# Minibinder edits against a cupin type-2 domain-containing protein

A tryptophan on a strand near the target's C-terminus marks this site, offering an aromatic ring for packing and backbone groups for hydrogen bonding. Around it lie acidic and proline-containing loops and a short helix bearing two leucines. The target is a cupin type-2 domain-containing protein, possibly a single domain of it, and the binder was a helical 90-residue miniprotein. All structures and binding effects described here, however plausible, were computed and not measured.

Target sequence: MVDSLLGWNSNGNDEKDKKHEKHEKKARTMELLKPPPTMKLPTEWFTGDAWADVIHRGEEPSRARANMVRFSPGARTAWHSHGLGQTLYIVEGIALIQSRGGDILEARPGDVVYTPPGEQHWHGAAPDRFMAHLALWETDEVSWLEHVTDAEYNGPRVSTRTRP

Starting binder: PSEEELIEDIAEFALENRDDLQAILKFIDERLGRYGLTLPAVAINRIIKAGAISDEEVEELAREYAREFNLDDNELELVLRVAREAARRR

Predicted structure:
Amino acid sequence: MVDSLLGWNSNGNDEKDKKHEKHEKKARTMELLKPPPTMKLPTEWFTGDAWADVIHRGEEPSRARANMVRFSPGARTAWHSHGLGQTLYIVEGIALIQSRGGDILEARPGDVVYTPPGEQHWHGAAPDRFMAHLALWETDEVSWLEHVTDAEYNGPRVSTRTRP
Amino acid sequence: PSEEELIEDIAEFALENRDDLQAILKFIDERLGRYGLTLPAVAINRIIKAGAISDEEVEELAREYAREFNLDDNELELVLRVAREAARRR
């Protein structure tokens, strides 16, 4: 077990631990990643059922993050924001996304939705089908707010699939 | 501050603010100088709200949430240390 939670020294500044660190790290090559099991997302910040699969968690100096997230019909996040923004690529179903104060954006497979740093928003599945999206962001700074009410969820929508 | 002092501060804050999970998460992230502790914060808060007192109760819940949230070893250690300290302070 790692003795340090944050990469600071453990409670013991053991000389042996420092000796172990001088082993040179093996150069990384291409690998097929072995993701952890699918995780059910917590009801503290989700309404309805949602699940995440880790696609990528970058190692320093990379701070890239990518999850595949699946929502049951009507399920959604609480209001939240990402410190460096978040990009959603819709893979399946119909996504509903809303920035605070705006209309609900309806997005379909192939659509890309970006929320800038600090922009409060929510996203989730339309009421009648599952939705899956890839989420891309940097670092893990997230600020969570209140759950999205049924009234907010059922507010006015705009479609990204407008005619050219 | 030492690692133990940080754990004590986090436990005290989490107990005092058990009804404001976002405040707990923000406090943990800021005190540890990093982000991404959303799920450890949820686990800590659930253990506190469950009223776990004994080390055995705390460990059982922490390992259950570690499986549920796929916590890595560092995240589980954070949850255990904070929740044990919170239980001691009750």
């Amino acid at each position: 077990m790692v003795d340090s939670l944050l990469g600071w020294n453990s409670n013991g500044n053991d000389e042996k631990d420092k000796k172990h660190e001088k082993h040179e790290k093996k150069a990384r090559t291409m690998e097929l990643l072995k993701p952890p099991p699918t995780m059910k997302l917590p009801t503290e910040w989700f309404t309805g059922d949602a699940w995440a699969d880790v696609i990528h968690r970058g190692e320093e100096p990379s701070r890239a993050r990518a999850n595949m997230v699946r929502f049951s019909p009507g399920a959604r996040t609480a209001w939240h924001s990402h410190g460096l923004g978040q990009t959603l690529y819709i893979v399946e179903g119909i996504a509903l996304i809303q920035s605070r104060g705006g209309d609900i954006l309806e997005a379909r497979p192939g659509d890309v939705v970006y929320t800038p740093p600090g922009e409060q928003h929510w996203h989730g599945a339309a009421p009648d089908r599952f939705m899956a999206h890839l989420a891309l962001w940097e670092t893990d700074e997230v600020s969570w707010l209140e759950h999205v009410t049924d009234a907010e969820y059922n507010g006015p929508r705009v479609s990204t699939r407008t005619r050219p | 501050p030492s690692e133990e002092e940080l754990i004590e501060d986090i436990a005290e804050f989490a107990l005092e603010n058990r009804d404001d999970l976002q405040a707990i998460l923000k406090f943990i992230d800021e005190r540890l100088g990093r982000y991404g502790l959303t799920l450890p914060a949820v686990a800590i808060n659930r253990i506190i709200k469950a009223g776990a007192i004994s080390d055995e109760e705390v460990e059982e819940l922490a390992r259950e949430y570690a499986r549920e949230f796929n916590l890595d070893d560092n995240e589980l250690e954070l949850v255990l240390r904070v929740a044990r300290e919170a239980a001691r302070r009750r």

Edited residues always belong to the binder, and target residues are identified as such.

## Trial 1: Asp32 and Val35

With aspartate in place of Leu32 and valine in place of Tyr35, predicted binding was weaker. Leu32 had packed against target Leu6, whereas aspartate found no stable partner. The binder shifted, and position 35 moved from target Asp140 and Glu141 to Thr139 and Asp140. Lost hydrophobic packing may have contributed, but the edits were not separated.

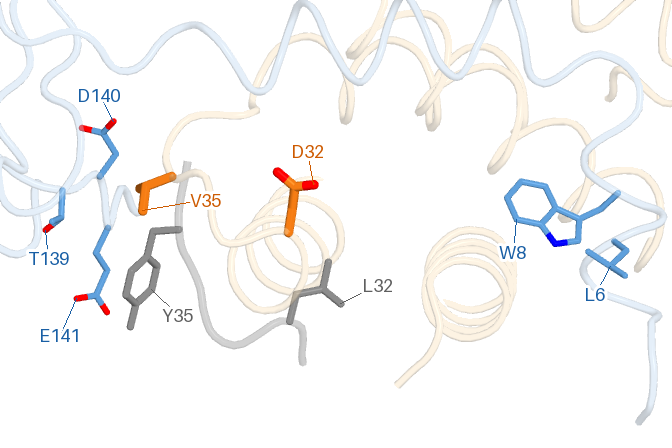
Asp32 and Val35 near target Leu6, Trp8 and Thr139 to Glu141, with old side chains gray, new ones orange and target residues blue. In every panel, a dashed line is a polar contact in that particular model; the discussion ignores those that don't recur across predictions.

## Trial 2: Val39

Valine in place of Leu39 left predicted binding essentially unchanged, and the edit was not kept. Leucine had rested on target Met39 and Pro42, while the shorter valine only grazed Met39. The binder moved, and new packing of its Glu3 and Ile7 on target Leu5 may have compensated.

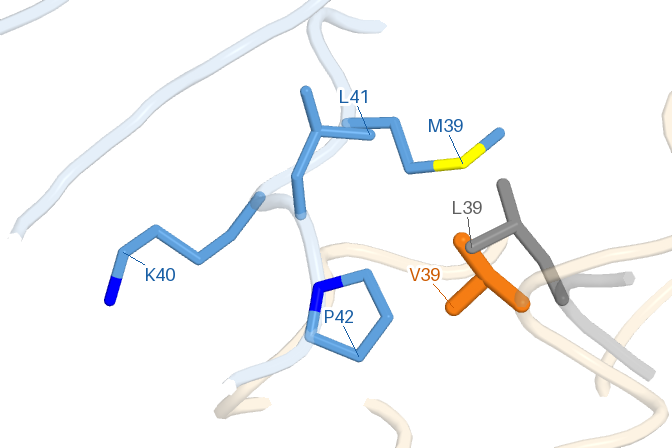
Valine in place of Leu39, beside target Met39 to Pro42.

## Trial 3: Val38

Valine in place of Thr38 was computed to be strongly unfavorable. It kept threonine's contact with target Trp45 and added Pro42, but the binder shifted and lost packing elsewhere, including Leu32 on target Leu6. Since the two side chains are similar in shape, the hydroxyl probably mattered.

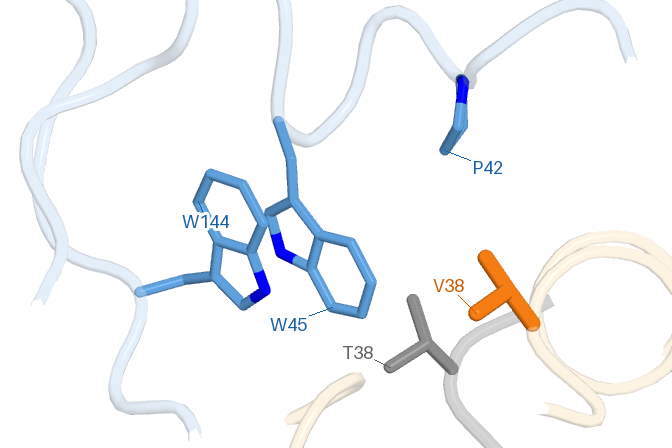
Valine in place of Thr38, with target Pro42, Trp45 and Trp144.

## Trial 4: Ile22

Predicted affinity fell sharply with isoleucine in place of Gln22. On helix 2, glutamine had packed against target Ser143 and Trp144 and hydrogen-bonded to the Trp144 backbone. Isoleucine cannot form that side-chain bond, and it made no lasting contact in the altered pose.

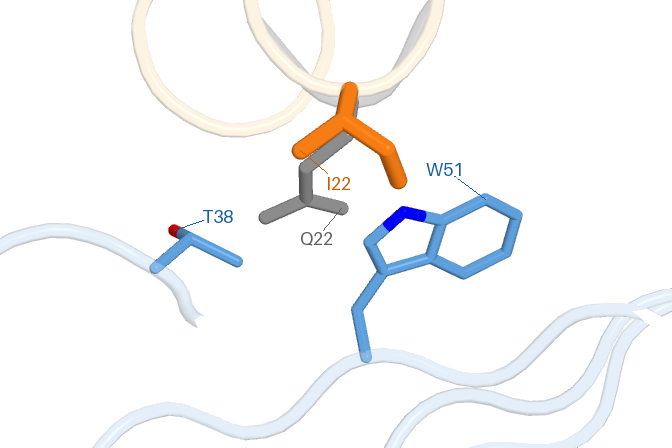
Isoleucine in place of Gln22 near target Thr38 and Trp51, with the old binder laid onto the new pose.

## Trial 5: Phe32

Phenylalanine in place of Leu32 made predicted binding much weaker. The ring reached target Leu5 as well as Leu6, but the binder moved and its Tyr35 left target Glu141. The extra bulk may have disturbed the fit despite suitably hydrophobic chemistry.

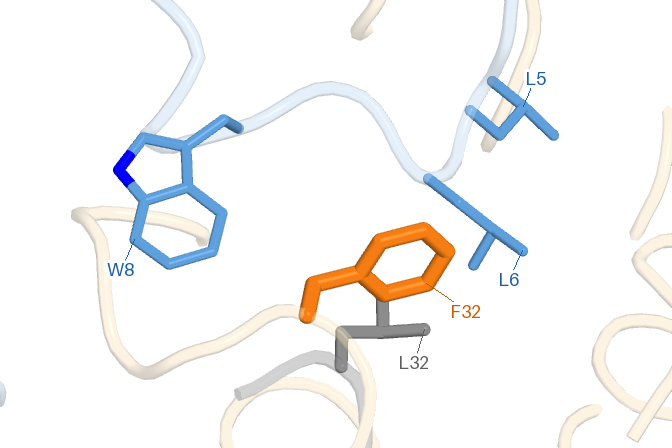
Phenylalanine in place of Leu32, with target Leu5, Leu6 and Trp8.

## Trial 6: Asn21 and Val36

Computed binding went down with asparagine in place of Leu21 and valine in place of Gly36. Asparagine still lay against target Glu44 and Trp45, though with less nonpolar surface, and binder Leu25 lost Trp45. Loop position 36 exchanged a faint contact with target Asp140 for packing on Thr139. Either poorer burial of the tryptophan or a stiffer loop could explain the decline.

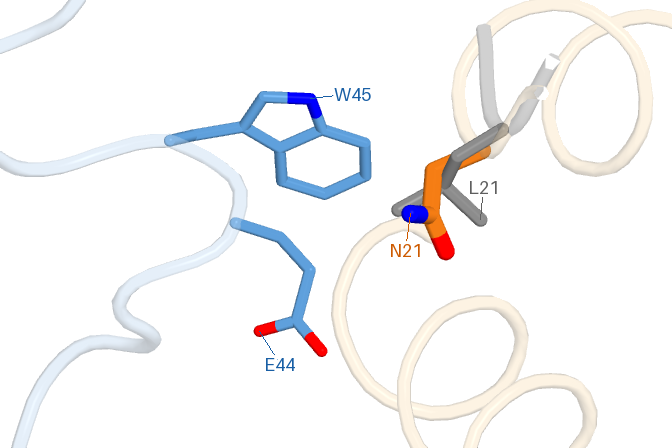
Asparagine in place of Leu21, beside target Glu44 and Trp45.

## Trial 7: Val22 and Trp77

Valine in place of Gln22, together with tryptophan in place of Glu77, greatly reduced predicted binding. The edits removed glutamine's hydrogen bond to target Trp144 and added bulk where Glu77 had met target Leu5. No reliable binding arrangement emerged, so the new contacts could not be interpreted.

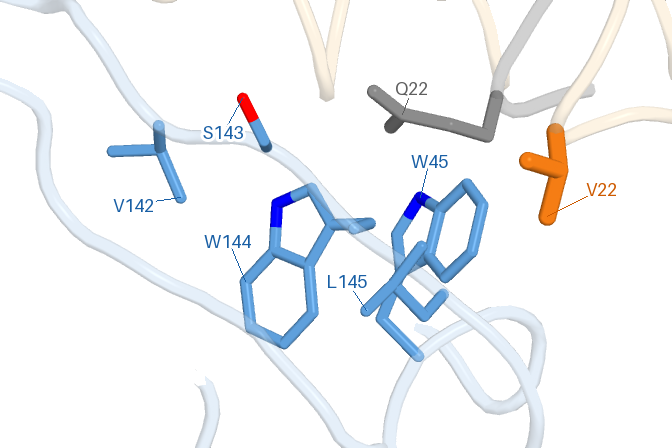
Valine in place of Gln22, with target Trp45 and Val142 to Leu145.

## Trial 8: Asp69 and Leu81

Predicted affinity dropped steeply with aspartate in place of Phe69 and leucine in place of Arg81. Phenylalanine had packed on target Pro42, a natural partner for an aromatic ring, whereas aspartate held no contact. Position 81 only brushed target Leu5 in either form. The binder shifted and Gln22 lost its hydrogen bond. Removing the ring was the likelier cause, though it was not tested alone.

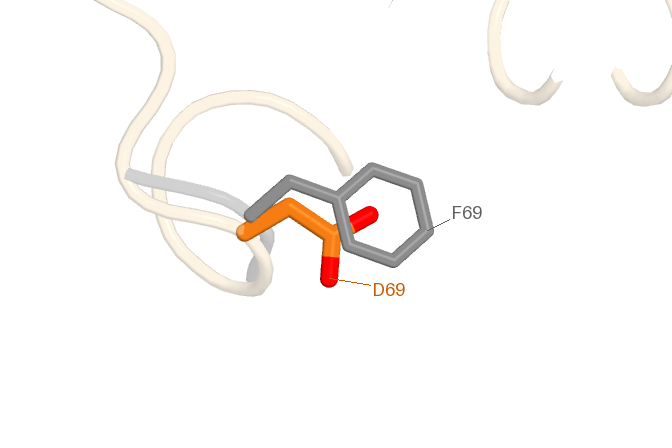
Aspartate in place of Phe69, with the old binder laid onto the new pose and no target residue close enough to draw.

## Trial 9: Met29

With methionine in place of Asp29, predicted binding was stronger. Aspartate on helix 2 had no regular partner, but methionine packed against target Glu141. Binder Thr38 also gained a hydrogen bond to target Trp144, and Tyr35 reached target Thr139. A flexible, uncharged side chain probably suited this acidic stretch better than another carboxylate. This became the best design so far.

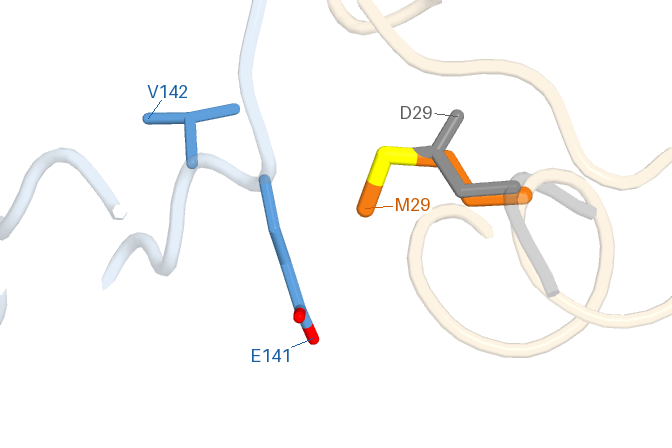
Methionine in place of Asp29, beside target Glu141 and Val142.

## Trial 10: Asn22

Asparagine in place of Gln22 was computed to be highly unfavorable. It preserved both the packing on target Ser143 and Trp144 and the backbone hydrogen bond, so its own contacts did not explain the result. Binder Thr38, however, lost its hold on target Trp144. With the isoleucine and valine results, this suggested that glutamine's length mattered as well as its amide.

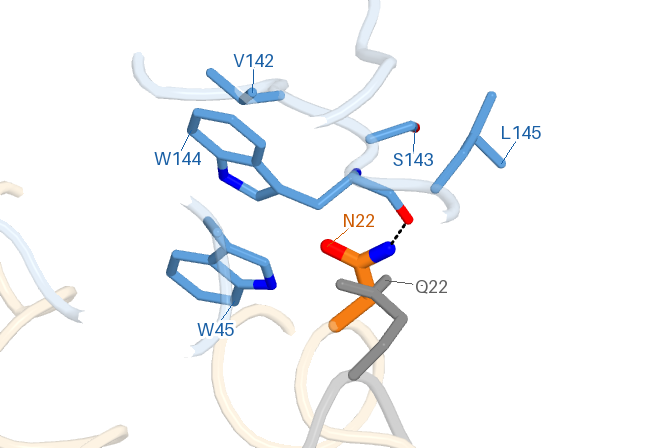
Asparagine in place of Gln22, with target Trp45 and Val142 to Leu145.

## Trial 11: Arg35 and Leu42

Arginine in place of Tyr35 and leucine in place of Val42 reduced predicted binding. Arginine kept target Thr139 and Asp140 but lost Glu141 and came near Arg63, where like charges may have repelled. Leucine added target Trp45 to valine's contacts with Pro42 and Glu44. Binder Gln22 and Thr38 both stopped packing on target Trp144, and Thr38 lost its hydrogen bond.

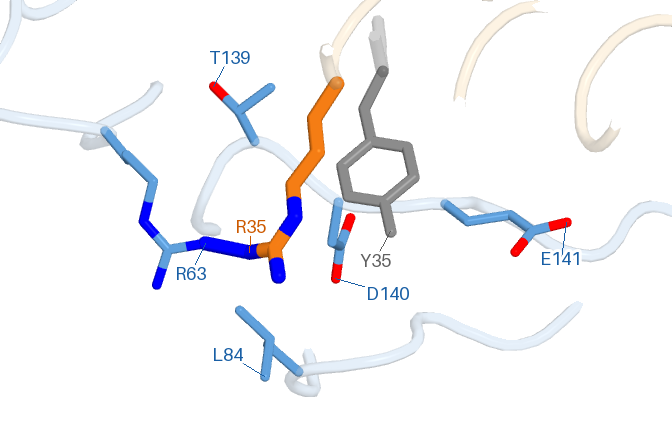
Arginine in place of Tyr35, with target Arg63, Leu84 and Thr139 to Glu141.

## Trial 12: Lys25 and Glu74

Computed binding went down markedly with lysine in place of Leu25 and glutamate in place of Asn74. Leucine had lightly touched target Val142 and Trp144, while lysine engaged nothing consistently. Position 74 stayed marginal near target Trp8. The binder shifted and Thr38 again lost its hydrogen bond, perhaps because the new charges sat poorly beside nonpolar residues.

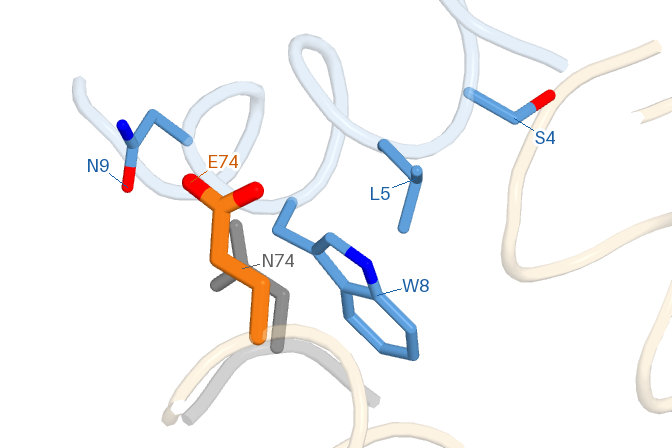
Glutamate in place of Asn74, with target Ser4, Leu5, Trp8 and Asn9.

## Trial 13: Phe45 and Lys64

Predicted affinity rose with phenylalanine in place of Asn45 and lysine in place of Glu64. Neither original residue had a steady target contact, nor did the lysine, but the new ring on helix 3 packed against target Glu44. The binder resettled: Met29 reached target Trp45 and Trp144, and Leu25 met target Glu44, while Leu21 left target Glu44 and Trp45. The ring may have driven this, although an indirect effect of lysine could not be excluded. Both edits joined Met29 in the best design so far.

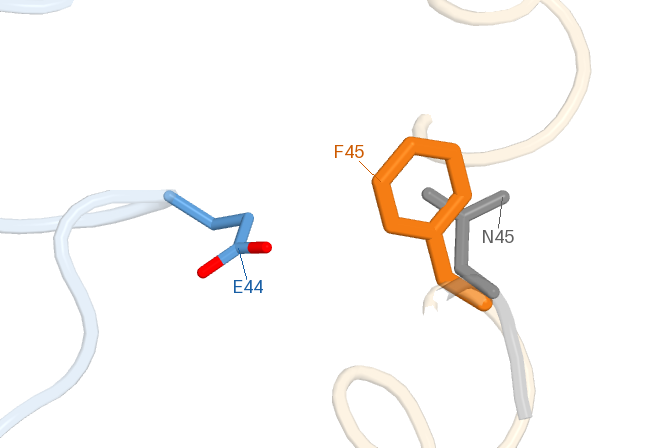
Phenylalanine in place of Asn45, beside target Glu44.

## Trial 14: Phe39 and Trp78

Predicted binding was far weaker with phenylalanine in place of Leu39 and tryptophan in place of Leu78. Phenylalanine added target Leu41 to the contacts with Met39 and Pro42, but tryptophan scarcely reached target Leu5, where leucine had packed. The binder moved, breaking the salt bridge from its Glu75 to target Arg57. One or both rings may have been too large.

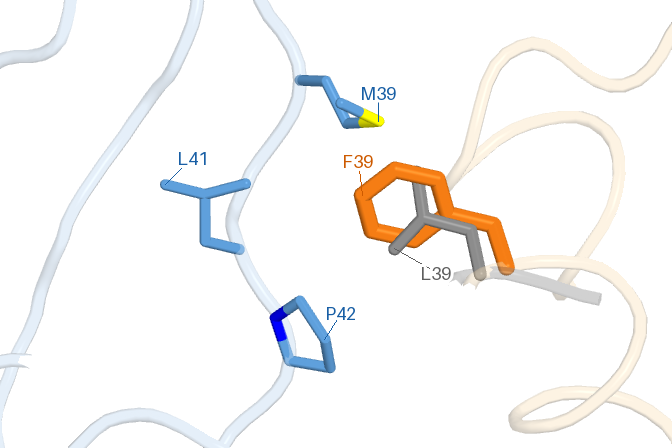
Phenylalanine in place of Leu39, with target Met39, Leu41 and Pro42.

## Trial 15: Leu70 and Val78

Leucine in place of Asn70 and valine in place of Leu78 lowered predicted affinity substantially. From its loop, asparagine had packed on target Pro36 and hydrogen-bonded to the Pro37 backbone. Leucine merely skimmed these residues, while valine retained target Leu5. The binder shifted and Met29 left both target tryptophans. The missing hydrogen bond was a plausible cause, but was not isolated.

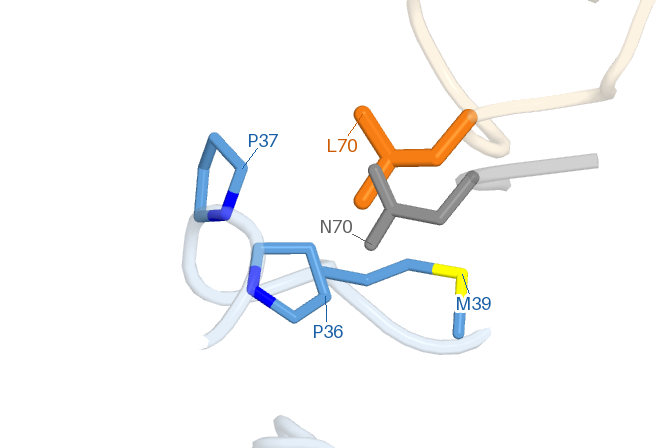
Leucine in place of Asn70, with target Pro36, Pro37 and Met39.

## Trial 16: Asn3

With asparagine in place of Glu3, computed binding went down sharply. On helix 1, glutamate had hydrogen-bonded to target Ser4 and packed on Leu5. Asparagine instead bonded to target Asp3 and the Trp8 backbone. The accompanying shift again separated binder Met29 from target Trp45 and Trp144, a loss that may have outweighed the new bonds.

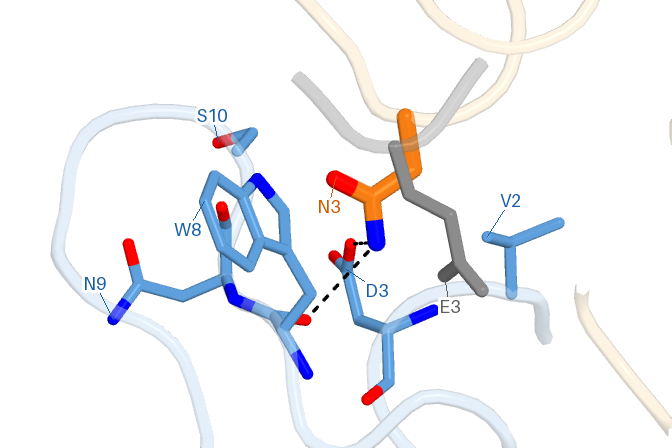
Asparagine in place of Glu3 near target Val2, Asp3 and Trp8 to Ser10, with the old binder laid onto the new pose.

## The final design and the target's preferences

The best design overall came from trial 13 and carried Met29, Phe45 and Lys64. Its predicted binding was far stronger than that of the start, and its interface was modelled with confidence.

Final binder: PSEEELIEDIAEFALENRDDLQAILKFIMERLGRYGLTLPAVAIFRIIKAGAISDEEVEELARKYAREFNLDDNELELVLRVAREAARRR

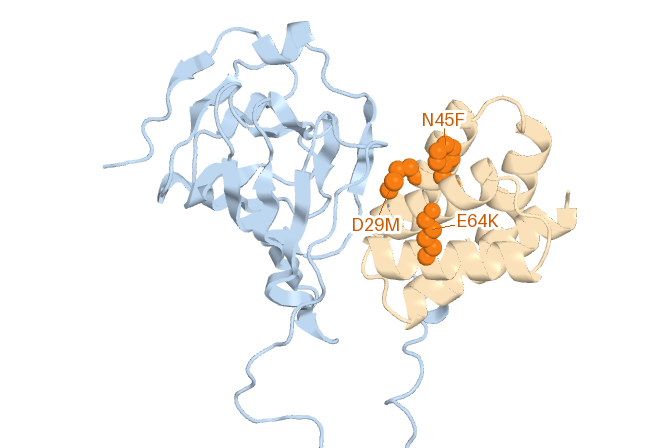
The final complex, with the target pale blue, the binder pale orange and side chains that differ from the start as orange spheres.

The predictions favored nonpolar cover for target Glu44, Trp45 and Trp144, supplied by binder Leu25, Met29, Val42 and Phe45. Binder Leu39 and Phe69 covered target Met39 and Pro42, with valine tolerated at 39, and binder Leu78 met target Leu5.

Among polar contacts, the favored design used Thr38 to bond to target Trp144, Asn70 to the target Pro37 backbone, and Glu3 to target Ser4. Binder Gly33 and Gly36 made backbone bonds to target Val142 and Asp140. Binder Arg46 paired with target Glu44, and binder Asp72 and Glu75 with target Arg57, although these salt bridges were not tested directly. Glutamine was preferred at 22 in the earlier poses, though it was not among the final contacts.

The predictions argued against replacing hydrogen-bonding residues with hydrophobic ones, shortening Glu3 or Gln22, enlarging contacting leucines to aromatics, and putting charges at nonpolar contacts. The last two warnings rested partly on paired edits. Both predicted gains added nonpolar side chains at previously unengaged positions, whereas extra contacts at already engaged positions often came with losses elsewhere.